A protein surface that mixes oily side chains with charged and polar ones sets a binder two tasks: it must cover the nonpolar parts snugly, and it must offer a partner to any polar group it cuts off from water. The target here is a cyanobacterial member of the Activator of Hsp90 ATPase 1 family, and the binder is a helical miniprotein of 66 residues. Every complex described is a computed model, and every binding outcome is a prediction drawn from such models.

Target sequence: MLGNFQQSNLRIAVGVGETTIRESLVKTDKLRQWLMPQTLSSDLPDTLESGLTFTSSLGFVTIEHKVEIVNQNSLRLLLSQGIDGYHEWVWGDGWVQSRLEGISLLPLKLGQTFSLLKFRQFLLSHEQHKTLQE

Starting binder: DSRDAIINAYLIMIFSLLRYGTPDNEADAQLLHDQLVEFYGGDPEFVREFKRRHAKEYREVKAELA

The two are predicted to dock like this:
């Protein structure tokens, strides 16, 4: 059994502008920072580009990602190994949304929630004096 | 064992928040723990092993942060 179909869509307020959000999602040095303790495969280009395949790992759990779409306000990743599905990010000034769909034995909503918490924490620490008022 | 790998991954996630040491991060770590217990409520072996390993590591982390 490969698991059950799961679907989770979460939008959060993050208190920073869309340019900062985009850089944190598509620049690989930023991505490595906020994804800790997850690790990414080595030898990534500086910026995520369509067609790029990479892995993320946490302990013995590994998920393969293929970048399908990356543009000004969205990032779509096809998922394999551990999940058969996709992860889509959409953002604007002050907010980010993550949509995760797929078949997996993993509780995808919990993984999504953890990622969004780490992302928010990363953004706030790098903006230090930002408030959610913006 | 997929159960062991999943438990291990979630303990790493939870304790990455707790080790950062803010009250917001402690509350978030507790939320993830409680959600995981609820999600796997139909698998009592998972829940027992997860809680056991979580409690052990929680004591170790709190001792380090004291």
């Amino acid at each position: 059994m490969l698991g059950n179909f799961q679907q989770s869509n979460l939008r959060i307020a993050v208190g920073v502008g869309e340019t900062t959000i985009r850089e944190s999602l598509v620049k690989t040095d930023k991505l490595r920072q906020w994804l800790m303790p997850q690790t990414l495969s080595s030898d990534l280009p500086d910026t995520l580009e369509s067609g790029l395949t990479f892995t993320s790992s946490l302990g013995f759990v590994t998920i393969e990602h293929k970048v399908e779409i990356v543009n000004q306000n969205s990032l779509r990743l096809l998922l394999s190994q551990g999940i058969d599905g996709y992860h889509e990010w959409v953002w604007g000034d002050g907010w980010v949304q993550s949509r995760l769909e797929g078949i997996s034995l993993l509780p995808l909503k919990l993984g999504q929630t953890f990622s969004l918490l780490k992302f928010r924490q990363f953004l706030l620490s790098h903006e230090q004096h930002k408030t959610l008022q913006e | 064992d997929s159960r062991d790998a999943i438990i291990n991954a979630y303990l790493i996630m939870i304790f990455s928040l707790l080790r950062y040491g803010t009250p917001d991060n402690e509350a978030d770590a507790q939320l993830l723990h409680d959600q995981l217990v609820e999600f796997y409520g139909g698998d009592p072996e998972f829940v027992r092993e997860f809680k056991r390993r979580h409690a052990k590591e929680y004591r170790e982390v709190k001792a380090e942060l004291a």

Each mutant is made from the best design so far, the incumbent, and compared with it. An edit is carried forward only if its mutant takes that place.

## Mutant 1: A5R

Assume A5R is introduced. Is binding predicted to drop? No, it is predicted to stay about level, so the start remains the incumbent. The new arginine, on the binder's first helix, rests against target F60. The start has no reliably modelled placement, so there are no earlier contacts to compare.

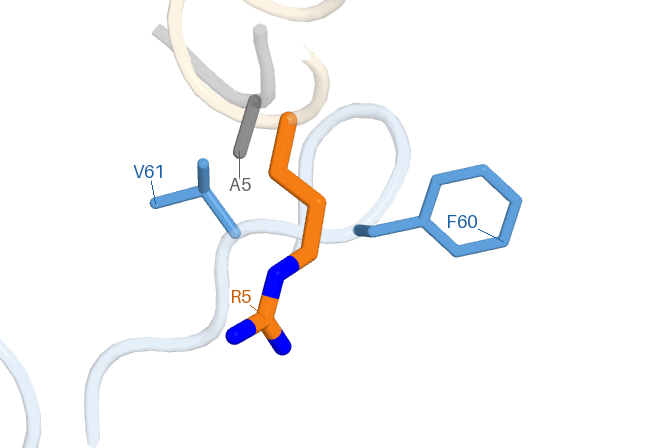
A5R beside target F60 and V61, with the old side chain gray, the new one orange and target residues blue. These views use one predicted model apiece and draw its polar contacts as dashes; the discussion ignores those that don't recur across predictions.

## Mutant 2: L36V

Is L36V an improvement over the incumbent? Yes, a large predicted improvement, and this mutant becomes the incumbent. The binder now settles into a definite position, with V36 on its second helix against target L110. Valine is still nonpolar but shorter than leucine, which may let the helices seat properly.

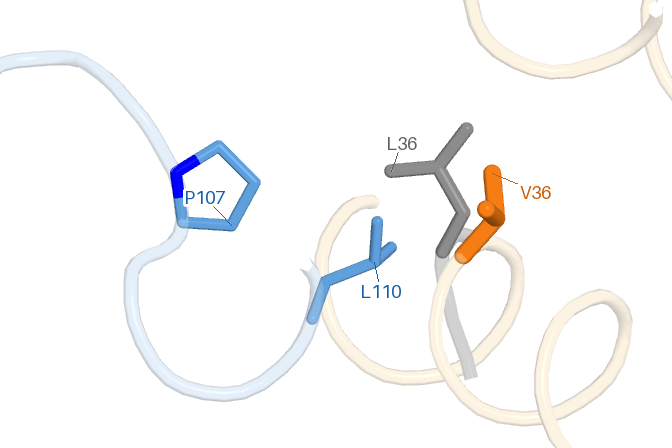
L36V with target P107 and L110.

## Mutant 3: L17K

Is L17K likely to harm binding? Yes, severe harm is predicted. On the first helix, L17 nestles among target F114, L117 and K118, while its backbone hydrogen-bonds to target Q121. With lysine, no dependable placement emerges, plausibly because a positive charge lands on a nonpolar patch beside another lysine.

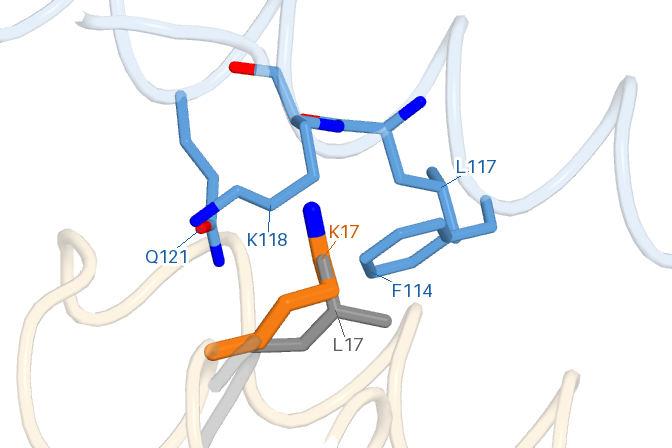
L17K overlaid on the incumbent's pose, with target F114, L117, K118 and Q121.

## Mutant 4: F39A

Is F39A worse at binding than the incumbent? No, they are predicted to be comparable. Alanine at this second-helix position touches target P107, as phenylalanine does. Binder Y40 now reaches P107 too, perhaps making up for the missing ring. Binder M13 loses target L110, and binder T22 loses its hydrogen bond to target Q121, at no evident net cost.

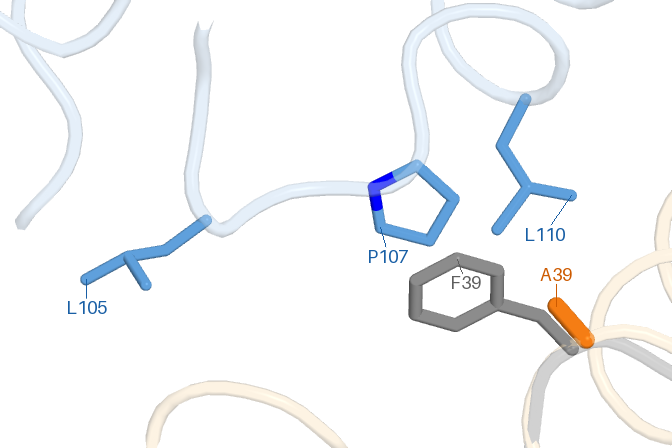
F39A near target L105, P107 and L110.

## Mutant 5: L17E

Would L17E hurt the binder's grip? Yes, it is expected to weaken binding greatly. Leucine's packing against target F114, L117 and K118 gives way to an uncertain placement. Glutamate might in principle pair with K118, but both charges fare badly here, suggesting that the patch needs nonpolar cover.

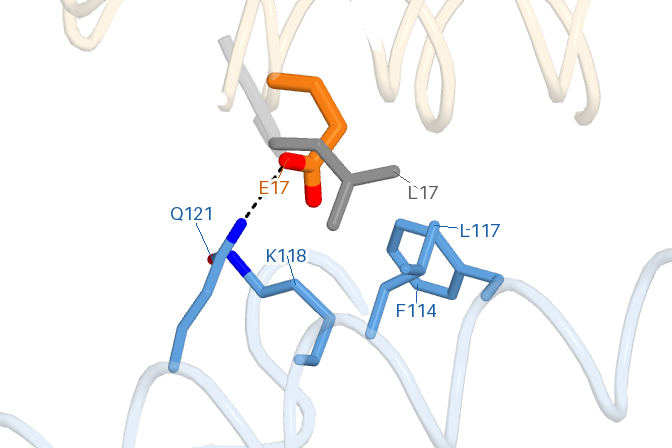
L17E among target F114, L117, K118 and Q121.

## Mutant 6: M13R

Does M13R strengthen or weaken the complex? It weakens the predicted complex sharply. From the first helix, M13 spans target L58, L110 and F114, whereas the arginine mutant finds no settled position. Both side chains are long and flexible, so the likely trouble is burying a bulky charged tip among oily neighbours.

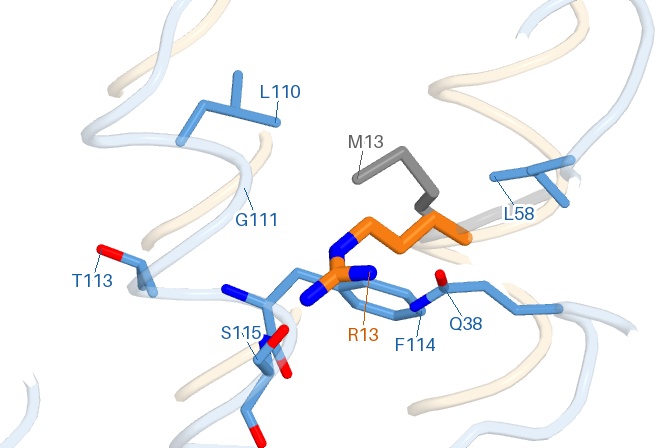
M13R overlaid on the incumbent's pose, with target residues including L58, L110 and F114.

## Mutant 7: D28Y

Assume D28Y is introduced. Is binding predicted to drop? Yes, steeply. On the second helix, D28 touches target L117, forms a salt bridge with R120 and hydrogen-bonds to Q121. Tyrosine keeps only the L117 contact, and binder L17 and Y20 also lose their links to Q121. Fresh packing by binder I6, I12 and Y40 apparently cannot replace these polar pairings.

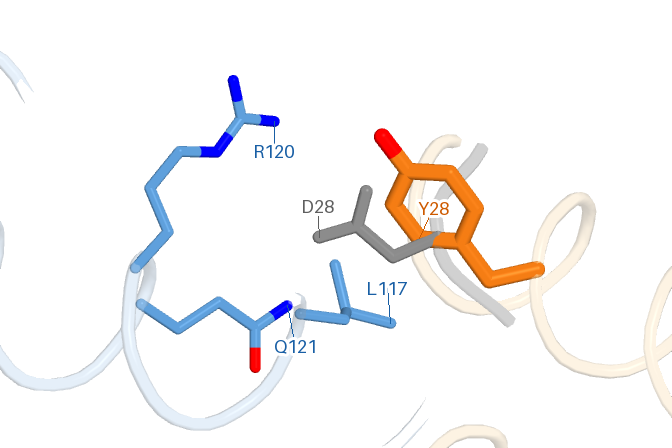
D28Y facing target L117, R120 and Q121.

## Mutant 8: A5L

Is A5L an improvement over the incumbent? No, its predicted binding is on par. Leucine meets target F60 just as alanine does and finds no further partner. Arginine's similar result in the starting design suggests a tolerant position at the interface's edge.

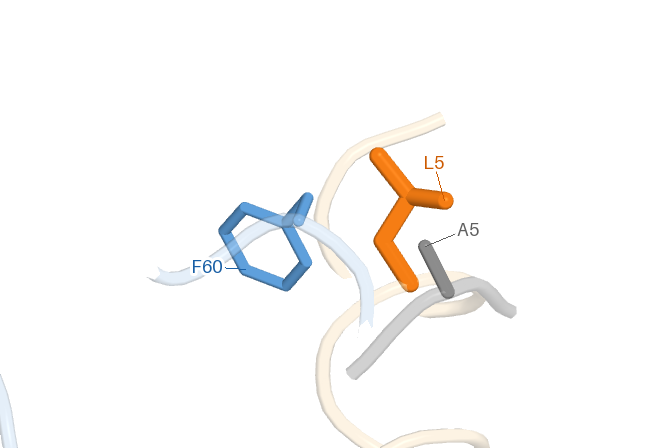
A5L next to target F60.

## Mutant 9: D28L

Is D28L likely to harm binding? Yes, the predicted loss is large. Leucine retains target L117 but cannot reproduce aspartate's bonds to R120 and Q121. The binder shifts: its I6 and A9 gain contacts on target loops, while its M13 leaves target L110 and its L17 leaves target L117 and K118. With both uncharged replacements faring poorly, the carboxylate appears to help hold the binder in register.

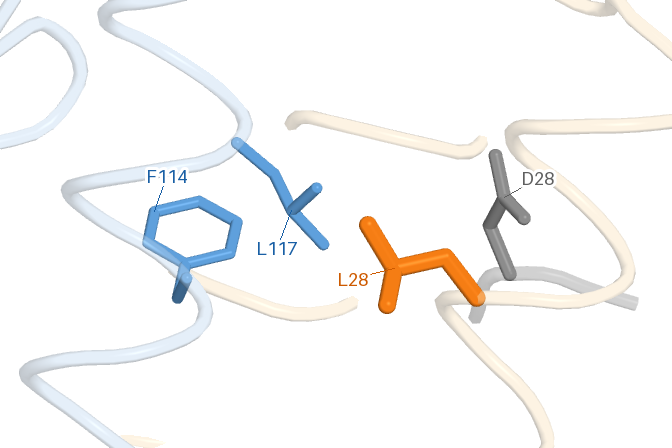
D28L with target F114 and L117, the old binder overlaid on the new pose.

## Mutant 10: F39M

Is F39M worse at binding than the incumbent? Yes, it is predicted to be worse. Methionine keeps target P107 and adds L110, while binder T22 loses its hydrogen bond to target Q121. F39A loses that same bond without penalty, so the contacts do not explain this result.

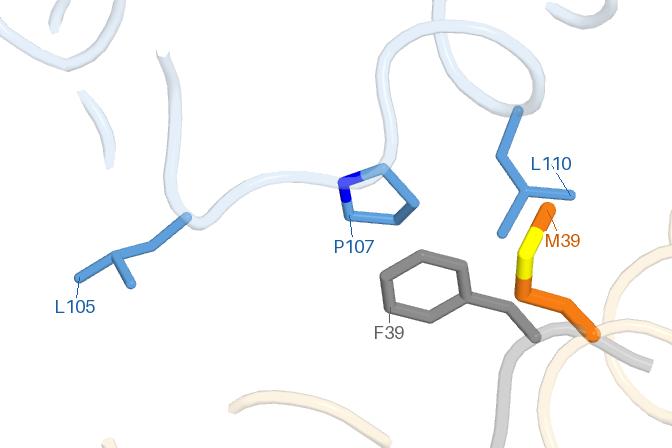
F39M beside target L105, P107 and L110.

## Mutant 11: Q35L

Would Q35L hurt the binder's grip? No, predicted binding holds steady. On the second helix, Q35 lies against target L110 and T113 and hydrogen-bonds to the latter. Leucine keeps the packing without the bond, while binder M13 loses L110 and binder L32 loses T113. The hydrogen bond may be worth little, or leucine's oilier surface may offset the losses.

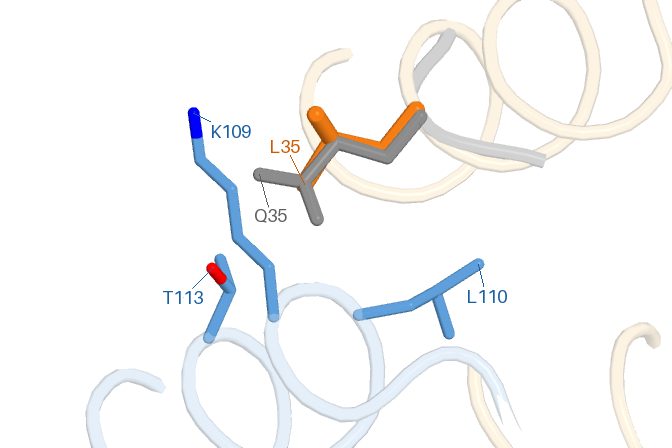
Q35L with target K109, L110 and T113.

## Mutant 12: L17Y

Does L17Y strengthen or weaken the complex? It is predicted to weaken it greatly. Where leucine fits among target F114, L117 and K118, tyrosine leaves the binder without a credible placement. Tyrosine is uncharged, so charge cannot be the whole story at this position. Its rigid ring and hydroxyl probably suit the space poorly.

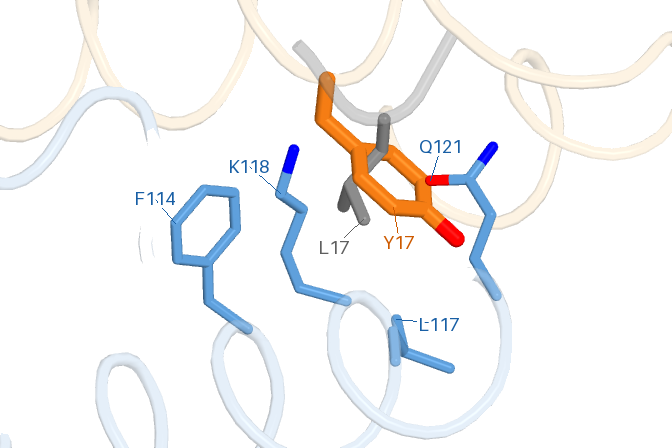
L17Y among target F114, L117, K118 and Q121.

## Mutant 13: S16L

Assume S16L is introduced. Is binding predicted to drop? Yes, by a wide margin. The small S16 on the first helix sits against target P37, and with leucine the binder can no longer be placed with confidence. There is probably too little room for the larger side chain, even beside a nonpolar proline.

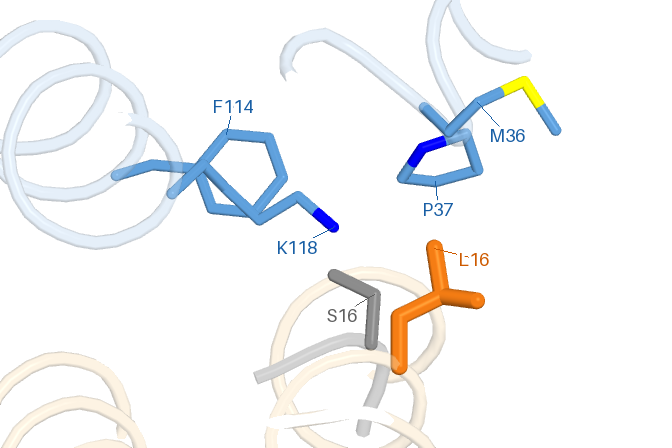
S16L overlaid on the incumbent's pose, with target M36, P37, F114 and K118.

## Mutant 14: Y20G

Is Y20G an improvement over the incumbent? Yes, predicted binding improves, making L36V+Y20G the incumbent. Near the end of the first helix, Y20 leans on target Q121 and F122, whereas glycine only grazes Q121 and S125. Binder S16 gains a hydrogen bond to target K118 as binder T22 loses its own to Q121. Removing the ring may let this end of the helix sit more comfortably.

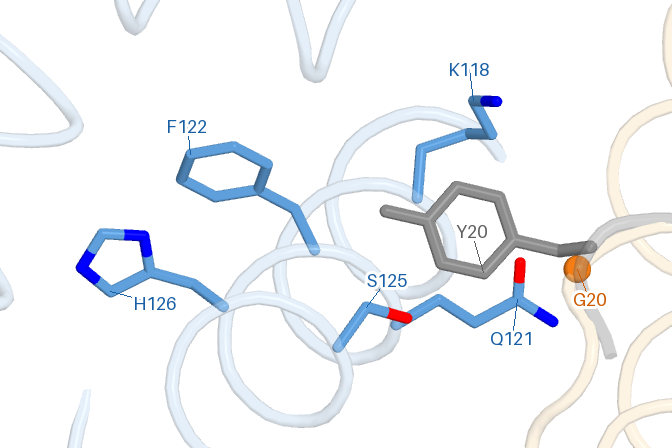
Y20G near target K118, Q121, F122, S125 and H126.

## Mutant 15: I6K

Is I6K likely to harm binding? No, it is predicted to be neutral, and the incumbent stays. Early in the first helix, both isoleucine and lysine contact target F60, and in the mutant binder Q35 also reaches target K109. Lysine can presumably lay its carbon chain on the ring while keeping its charge in water.

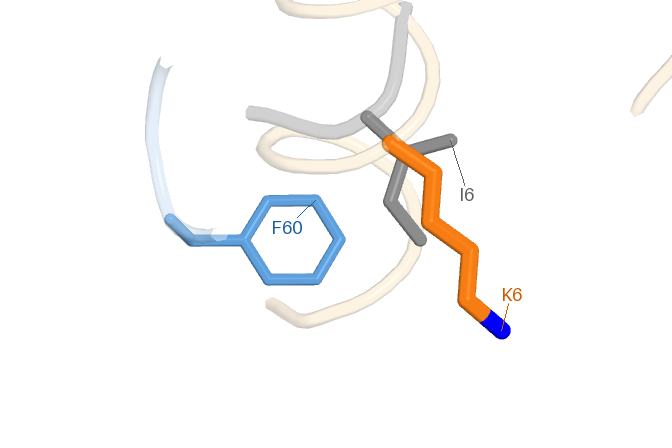
I6K beside target F60.

## Mutant 16: A9L

Is A9L worse at binding than the incumbent? No, it is predicted to be better, and the edit is carried forward. Alanine on the first helix scarcely reaches target L58, but leucine presses against both L58 and F60. Binder I12 moves from target P37 to L58, and binder Y10 loses target P107. The longer side chain likely fills a nonpolar gap.

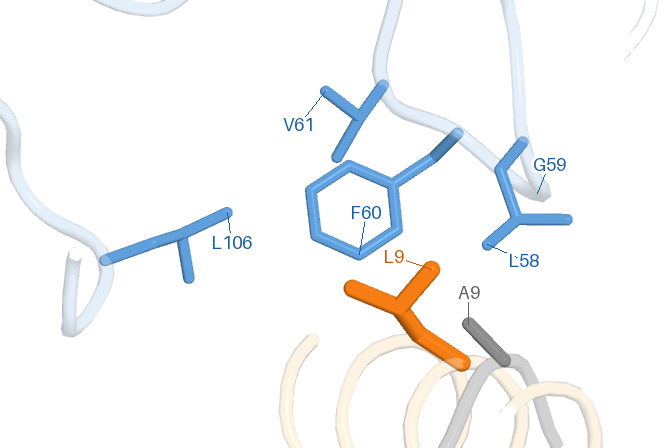
A9L with target L58, G59, F60, V61 and L106.

## Mutant 17: N25L

Would N25L hurt the binder's grip? Yes, predicted binding is much weaker. On the second helix, N25 only brushes target Q121, and leucine makes no lasting target contact. Binder D28, however, loses its hydrogen bond to Q121, and binder Y10 loses target L110, although binder M13, L32 and Q35 gain packing. Asparagine may support the polar arrangement around D28, since its own slight contact hardly explains the drop.

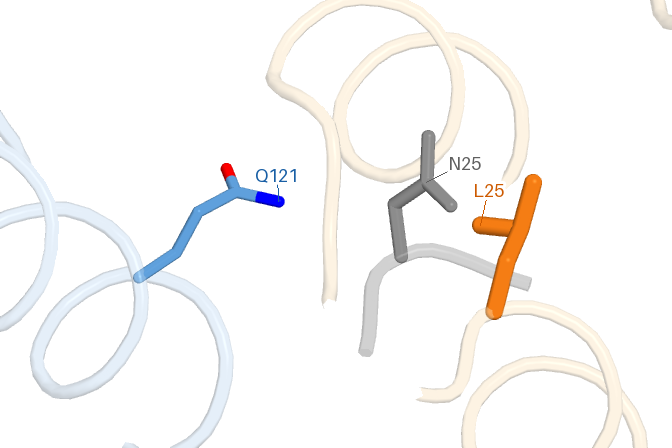
N25L near target Q121.

## The overall best design

The best design carries L36V+Y20G+A9L. It has a confidently modelled interface and is predicted to bind far better than the start.

Final binder: DSRDAIINLYLIMIFSLLRGGTPDNEADAQLLHDQVVEFYGGDPEFVREFKRRHAKEYREVKAELA

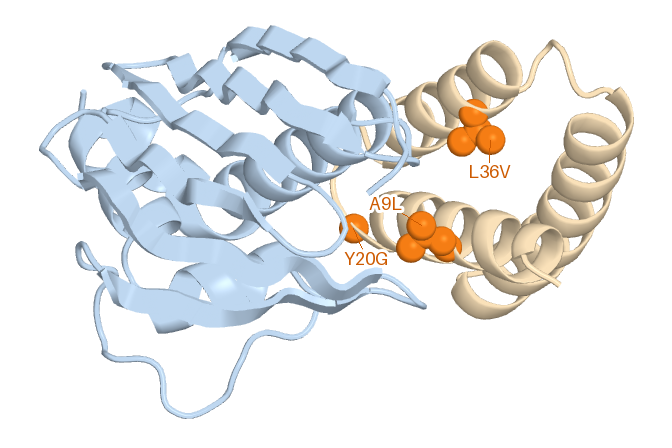
The final complex, with the target pale blue, the binder pale orange and the edited positions of L36V+Y20G+A9L as orange spheres.

The predictions favor nonpolar cover for target L58, F60, L110, F114 and L117, with each side chain sized to its space. On the binder, that means leucine at 9 and 17, methionine at 13 and valine at 36. Binder Y10, I12 and L32 also contact this surface, though no mutant tests them.

Beside that patch, the predictions favor aspartate at binder position 28 to pair with target R120 and Q121, asparagine nearby at 25, a small serine at 16 facing target K118, and glycine over tyrosine at 20. Binder positions 5, 6 and 35 tolerate the replacements tried, while 39 accepts alanine but fares worse with methionine. The changes to avoid, by these predictions, are a charged residue at 13 or 17, tyrosine at 17, leucine's bulk at 16 or 36, and the loss of the polar side chain at 25 or the carboxylate at 28.